# Side-chain replacements in a nanobody directed at the P/Homo B domain of rat PCSK5

## Sequences and site

The target was the P/Homo B domain of rat proprotein convertase subtilisin/kexin type 5 (PCSK5): TVPQQHVCVESTDRQIKTIRPNSAVRSIYKASGCSDNPNHHVNYLEHVVVRITITHPRRGDLAIYLTSPSGTRSQLLANRLFDHSMEGFKNWEFMTIHCWGERAAGDWVLEVYDTPSQLRNFKTPGKLKEWSLVLYGTSVQ

The starting binder was a 115-residue nanobody (VHH): QLQLVESGGGLVQAGGSMRLSCAASRNIDTYAVGWHRQAPGKQRELVAKIYRGDTTYADSVKGRFTISRDNTKNTVYLQMNSLKVEDTAVYYCAAASLYEPGPYWGQGTQVTVSS

The site comprised target residues Met95 to Glu102, including the Ile97–Trp100 loop, together with the nearby target strand residues Glu46 and His47. In the starting model, nanobody residues Ala32, His36, Lys49, Ala94, Ala96 and Pro103 surrounded target Trp100. CDR2 faced target His98, and Leu98 of CDR3 lay across target His47, Met95, Thr96 and Ile97.

All structures were predicted, and every binding outcome was computed from them rather than measured. Numbering is sequential along each chain, not by an antibody scheme, and residues belong to the nanobody unless assigned to the target. Each mutant was built from and compared with the current lead, the best design up to that point.

## CDR3 and CDR1 around target Trp100

As far as predicted binding went, the combination of Arg52Asp in CDR2 with Ser97Thr and Pro103Thr in CDR3 was beneficial, and it became the current lead. Pro103 had only rested against target Trp100, whereas Thr103 kept that contact and hydrogen-bonded to target Glu46 and Trp100. Before and after, position 52 had no consistent partner and position 97 grazed target Ile97. Threonine can donate hydrogen bonds and proline cannot, which offered a plausible explanation, although this mutant did not separate the three replacements.

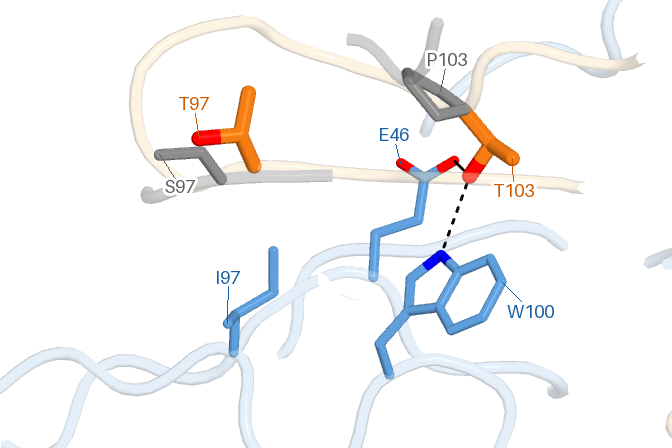
Pro103Thr and Ser97Thr with target Glu46, Ile97 and Trp100, showing old side chains in gray, new ones in orange and target residues in blue. Dashes in these pictures mark polar contacts in a single prediction; a bond that most other predictions lack is treated as absent in the text.

With Thr30Asp applied in CDR1, predicted binding was probably reduced, and Thr30 was retained. Neither residue engaged the target consistently, and the only contact change was added packing of Asp54 against target His98. The contacts did not explain the apparent loss.

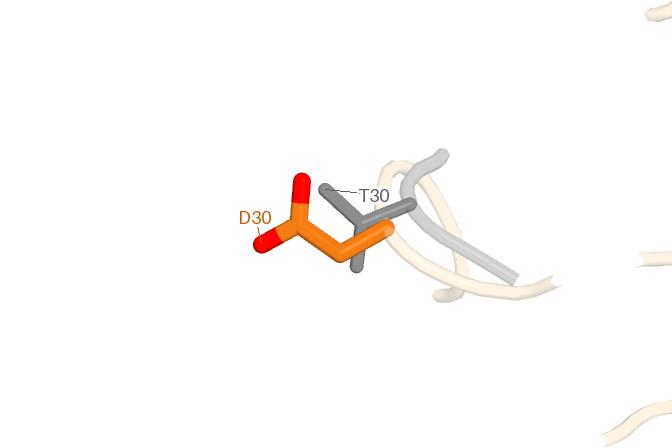
Thr30Asp, with no target residue near enough to be drawn.

Relative to the current lead, the CDR3 replacements Ala95Met, Gly102Arg and Thr103Phe left the modelled association essentially unaltered and were not kept. Phe103 exchanged the threonine's hydrogen bonds for broader packing against target Glu46, His47, Ile97 and Trp100. Met95 had no stable contact, and Arg102 only brushed target His47. The framework gained contacts with target Val140 and Gln141, but Lys49 lost its salt bridge to target Glu102 and Asp54 its hydrogen bond to target His98. These gains and losses may have cancelled.

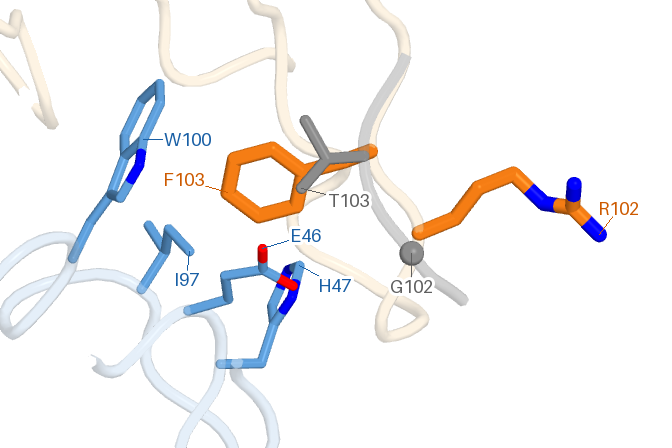
Thr103Phe and Gly102Arg with target Glu46, His47, Ile97 and Trp100, the previous binder superimposed on the new pose.

## CDR2 and target His98

For Asp54Glu, the computed verdict was worse, so aspartate stayed. Asp54 had hydrogen-bonded to target His98, whereas Glu54 only skimmed target Arg73 and His98. The charge was the same, suggesting that the extra methylene carried the carboxylate out of position. New packing of Arg44 and Trp105 against target Gln141 evidently did not compensate.

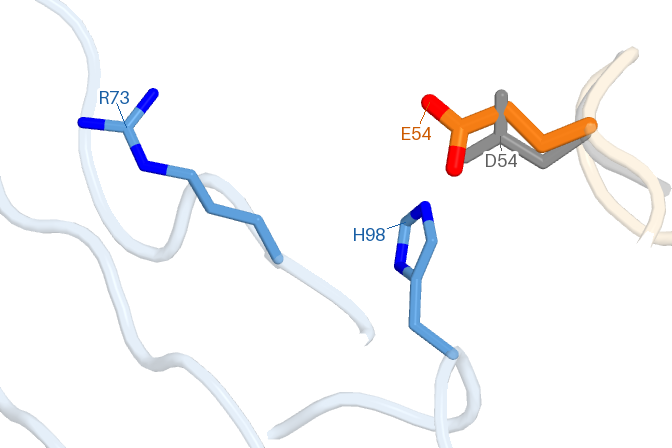
Asp54Glu with target Arg73 and His98.

## The surface between target His47 and Trp100

The sequence containing Ala32Leu in CDR1 and Thr97Ile and Thr103Phe in CDR3 was predicted to bind far more loosely and was set aside. No reliable complex was obtained, so its contacts could not be read. Ala32 had sat directly against target Trp100, where leucine might be too bulky, and Phe103 had been tolerated in another combination. Crowding at position 32 was therefore plausible, but an effect of Ile97 or of the combination could not be excluded.

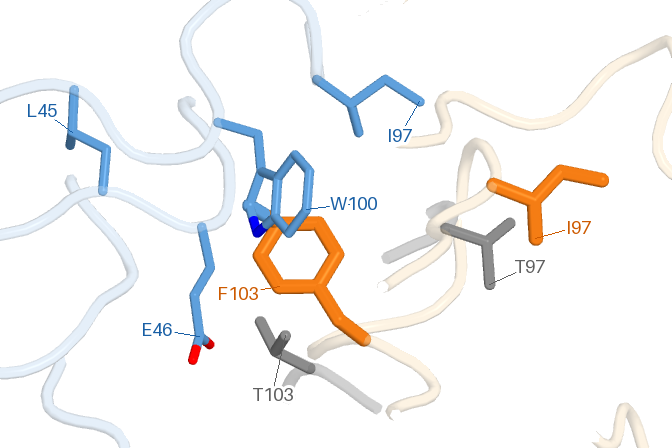
Thr103Phe and Thr97Ile with target Leu45, Glu46, Ile97 and Trp100.

In terms of predicted binding, Ala96Leu in CDR3 was beneficial and was carried forward. In the preceding lead, alanine had packed only against target Trp100, whereas leucine also reached target Glu46, His47 and Ile97. Thr97 and Glu100 gained backbone hydrogen bonds to target His47, although Asp54 lost its bond to target His98. The larger hydrophobic side chain probably filled vacant space and settled the loop against the target.

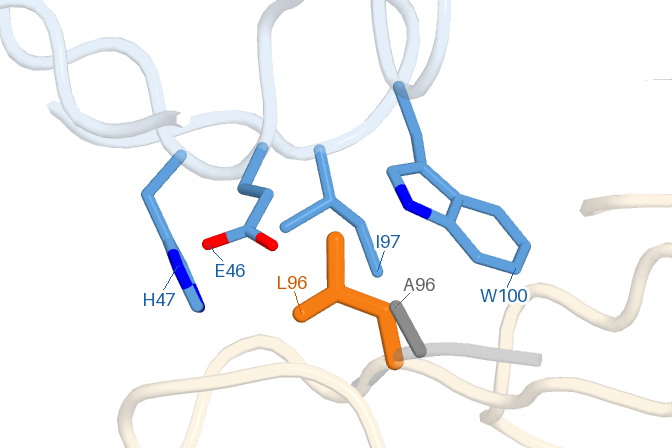
Ala96Leu with target Glu46, His47, Ile97 and Trp100.

With Ala32Val, Leu98Gln and Thr103Gly applied, expected binding was greatly reduced, and the current lead stood. The nanobody could not be placed on the target with confidence. Valine added bulk beside target Trp100, glutamine put a polar amide where leucine had covered target Met95, Thr96 and Ile97, and glycine removed the threonine that had bonded to target Glu46. Any of these could have contributed.

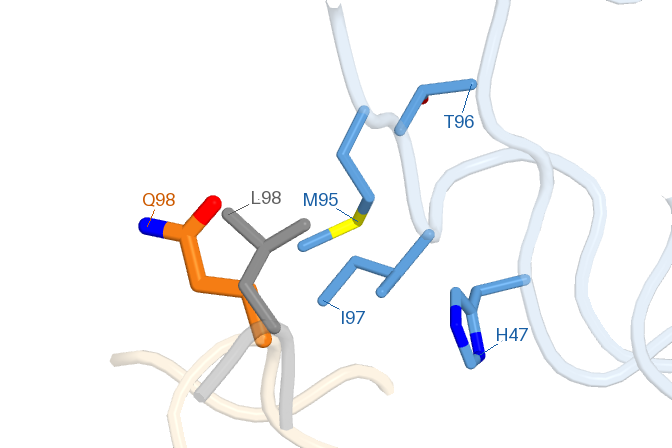
Leu98Gln with target His47, Met95, Thr96 and Ile97.

Compared with the current lead, Asp52Gly, Leu98Ala and Thr103Pro together weakened the modelled association and were not adopted. Ala98 made only glancing contacts in place of leucine's packing across target Met95 to Ile97. Pro103 lacked the hydrogen bond to target Glu46, and Gly52 lost a marginal contact with target His98. These losses apparently outweighed new backbone hydrogen bonds between Pro101 and target Gln5 and His47.

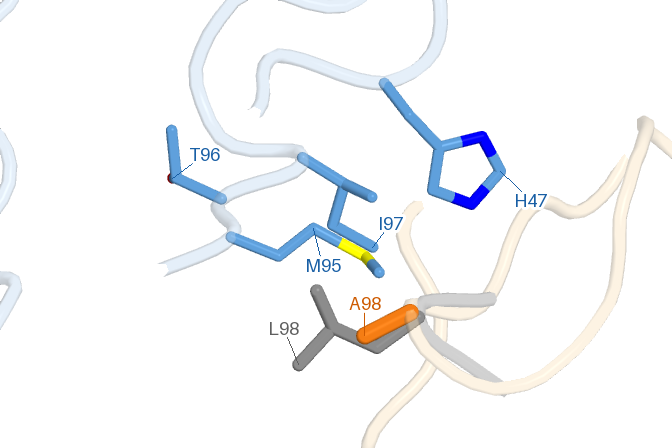
Leu98Ala with target His47, Met95, Thr96 and Ile97.

## The base of CDR3

For Ala95Tyr, the computed call was no real difference, and alanine was kept. Both residues only grazed target Trp100, although Thr103 gained a backbone hydrogen bond to target Glu46. That so large a ring added no packing suggested that this side chain pointed away from the interface.

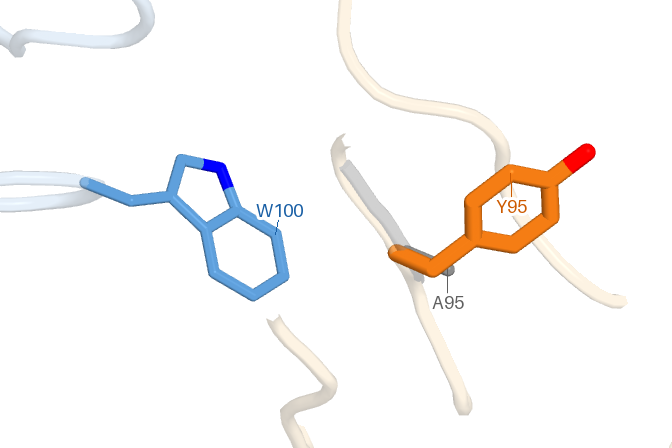
Ala95Tyr with target Trp100.

The mutant carrying Thr103Pro alone was predicted to bind much more loosely and was discarded. Proline lay against target Glu46 and Trp100 but did not reproduce threonine's hydrogen bond to the glutamate. Target His47 also lost its packing with Leu96 and its backbone hydrogen bonds with Thr97 and Glu100. Proline has neither a hydroxyl nor a backbone NH, and its rigid ring may have shifted the rest of the loop.

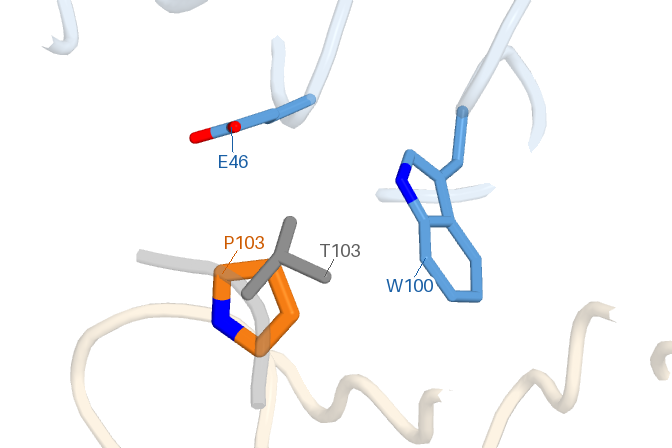
Thr103Pro with target Glu46 and Trp100.

As far as modelled binding was concerned, Ala95Ser was neutral and was not carried forward. Serine, like alanine, scarcely touched target Trp100. Arg44 gained a hydrogen bond to the backbone of target Gln141, while Leu98 traded packing against target Ile97 for a backbone bond to target His47. The result again suggested that the side chain at position 95 mattered little.

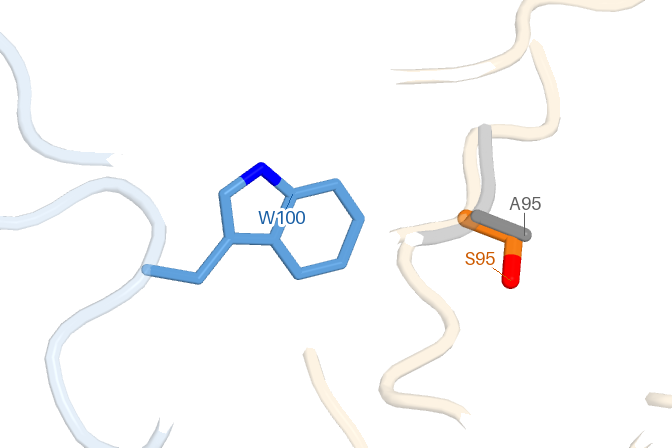
Ala95Ser with target Trp100.

## CDR3 along target Glu46 and His47

With Leu96Ile, Pro101Leu and Thr103Lys applied, predicted binding was reduced, leaving the current lead in place. Ile96 reached the same target residues as leucine, Leu101 added packing against target His47 and Tyr136, and Lys103 replaced the hydrogen bond to target Glu46 with a salt bridge. Apart from a lost bond between Arg44 and the backbone of target Thr1, the contacts gave little reason for the decline.

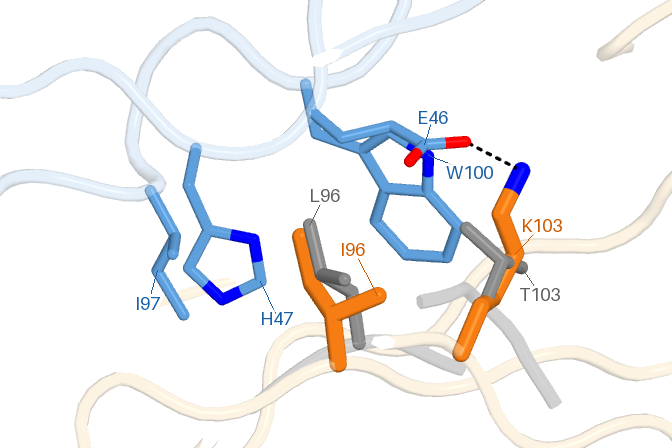
Leu96Ile and Thr103Lys with target Glu46, His47, Ile97 and Trp100.

Relative to the current lead, Leu96Ile alone greatly weakened the computed association, and leucine was retained. Isoleucine still met target Glu46, Ile97 and Trp100 but no longer packed against target His47. Glu100 lost its backbone bond to that histidine, and Thr103 its packing against target Trp100. Because the two side chains are isomers, shape was the likely cause: branching next to the backbone may have suited this space less well.

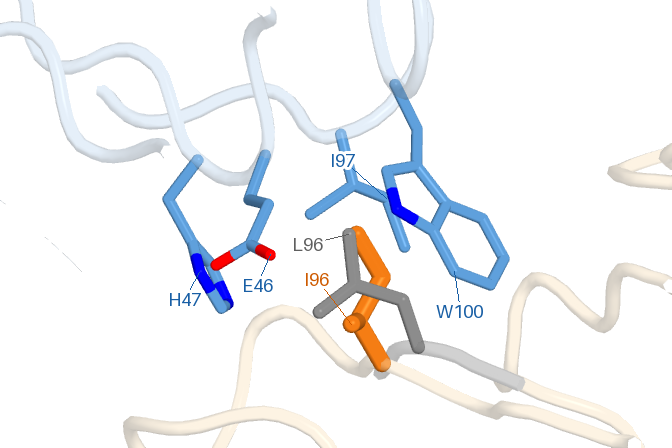
Leu96Ile with target Glu46, His47, Ile97 and Trp100.

For Pro101Leu alone, the computed verdict was slightly better, and this mutant became the current lead. Proline had only brushed target His47, whereas leucine packed against both target His47 and Tyr136. Ala32 gained contact with target Ile97, while Thr103 ceased to pack against target Trp100. Nonpolar contact with the two rings probably supplied the small gain.

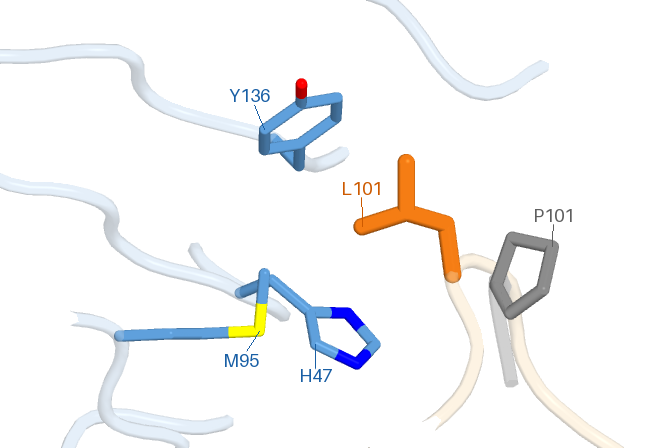
Pro101Leu with target His47, Met95 and Tyr136.

The sequence containing Asp52Gly, Leu96Arg and Thr103Lys was expected to bind far more loosely and was rejected. It yielded no dependable bound structure. In the current lead, Asp52 hydrogen-bonded to target His98, Thr103 bonded to target Glu46, and Leu96 packed between target His47 and Trp100. Burying a charged arginine in leucine's place may have been costly, but its effect was not isolated.

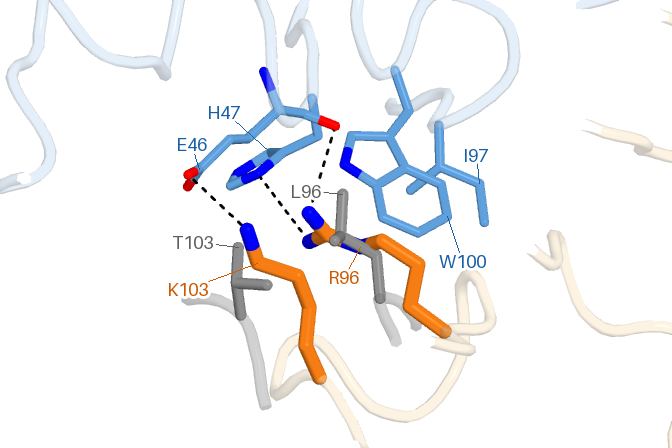
Leu96Arg and Thr103Lys with target Glu46, His47, Ile97 and Trp100.

For predicted binding, Gly102Leu was strongly detrimental, and glycine was kept. Glycine had lightly touched target Gln5 and His47, and leucine merely grazed the latter. Lys49 and Asp52 lost their hydrogen bonds to target His98, and packing against target Met95 passed from Leu98 to Leu101. These distant changes suggested that the nanobody had shifted. Arg102 had been tolerated in an earlier combination, so the penalty may have been specific to leucine or to this version of the loop.

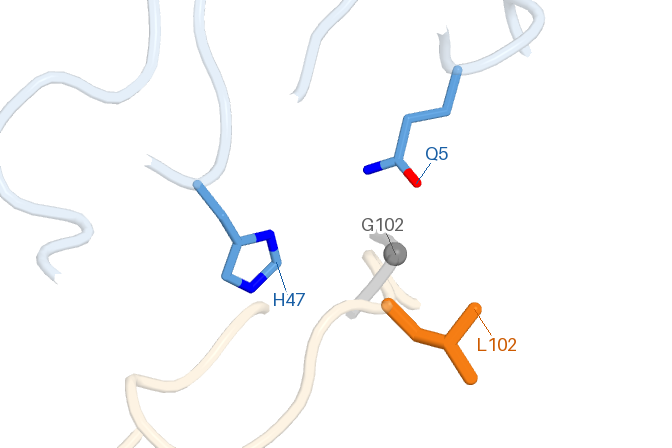
Gly102Leu with target Gln5 and His47.

## The resulting interface

The best design of the series carried Arg52Asp, Ala96Leu, Ser97Thr, Pro101Leu and Pro103Thr. Its interface was modelled with confidence, and its predicted binding was far better than that of the starting nanobody.

Its sequence was: QLQLVESGGGLVQAGGSMRLSCAASRNIDTYAVGWHRQAPGKQRELVAKIYDGDTTYADSVKGRFTISRDNTKNTVYLQMNSLKVEDTAVYYCAALTLYELGTYWGQGTQVTVSS

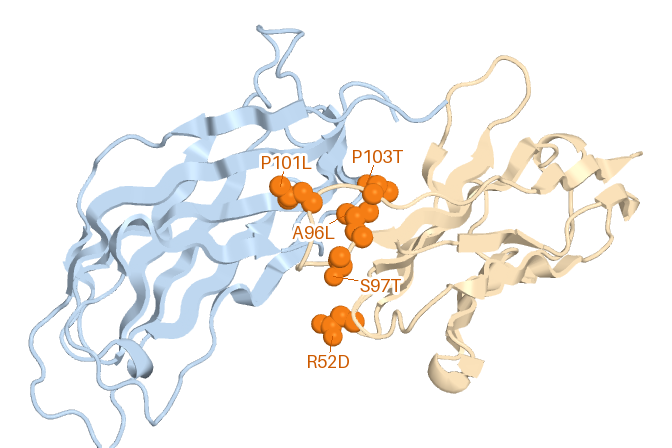
The whole final complex, with the target in pale blue, the nanobody in pale orange and side chains that differ from the start as orange spheres.

Overall, the predictions favored a binder that enclosed target Trp100 while holding CDR3 against target Glu46 and His47. Single replacements gave the clearest support to leucine at position 96, over both alanine and isoleucine, and to a hydrogen-bonding threonine at 103, over proline. Leucine at 101 added a little, apparently through target His47 and Tyr136. Aspartate was preferred to glutamate at 54, and position 95 accepted small and large side chains alike.

In the favored model, Ala32, His36, Lys49 and Ala94 joined Leu96 around target Trp100, while Lys49, Tyr51 and Asp52 held target His98 and Leu98 covered target Met95 to Ile97. Combined replacements argued, less directly, for keeping position 32 small, position 98 large and hydrophobic, and position 96 uncharged. The individual changes that the predictions disfavored most were isoleucine at 96, leucine at 102 and proline at 103.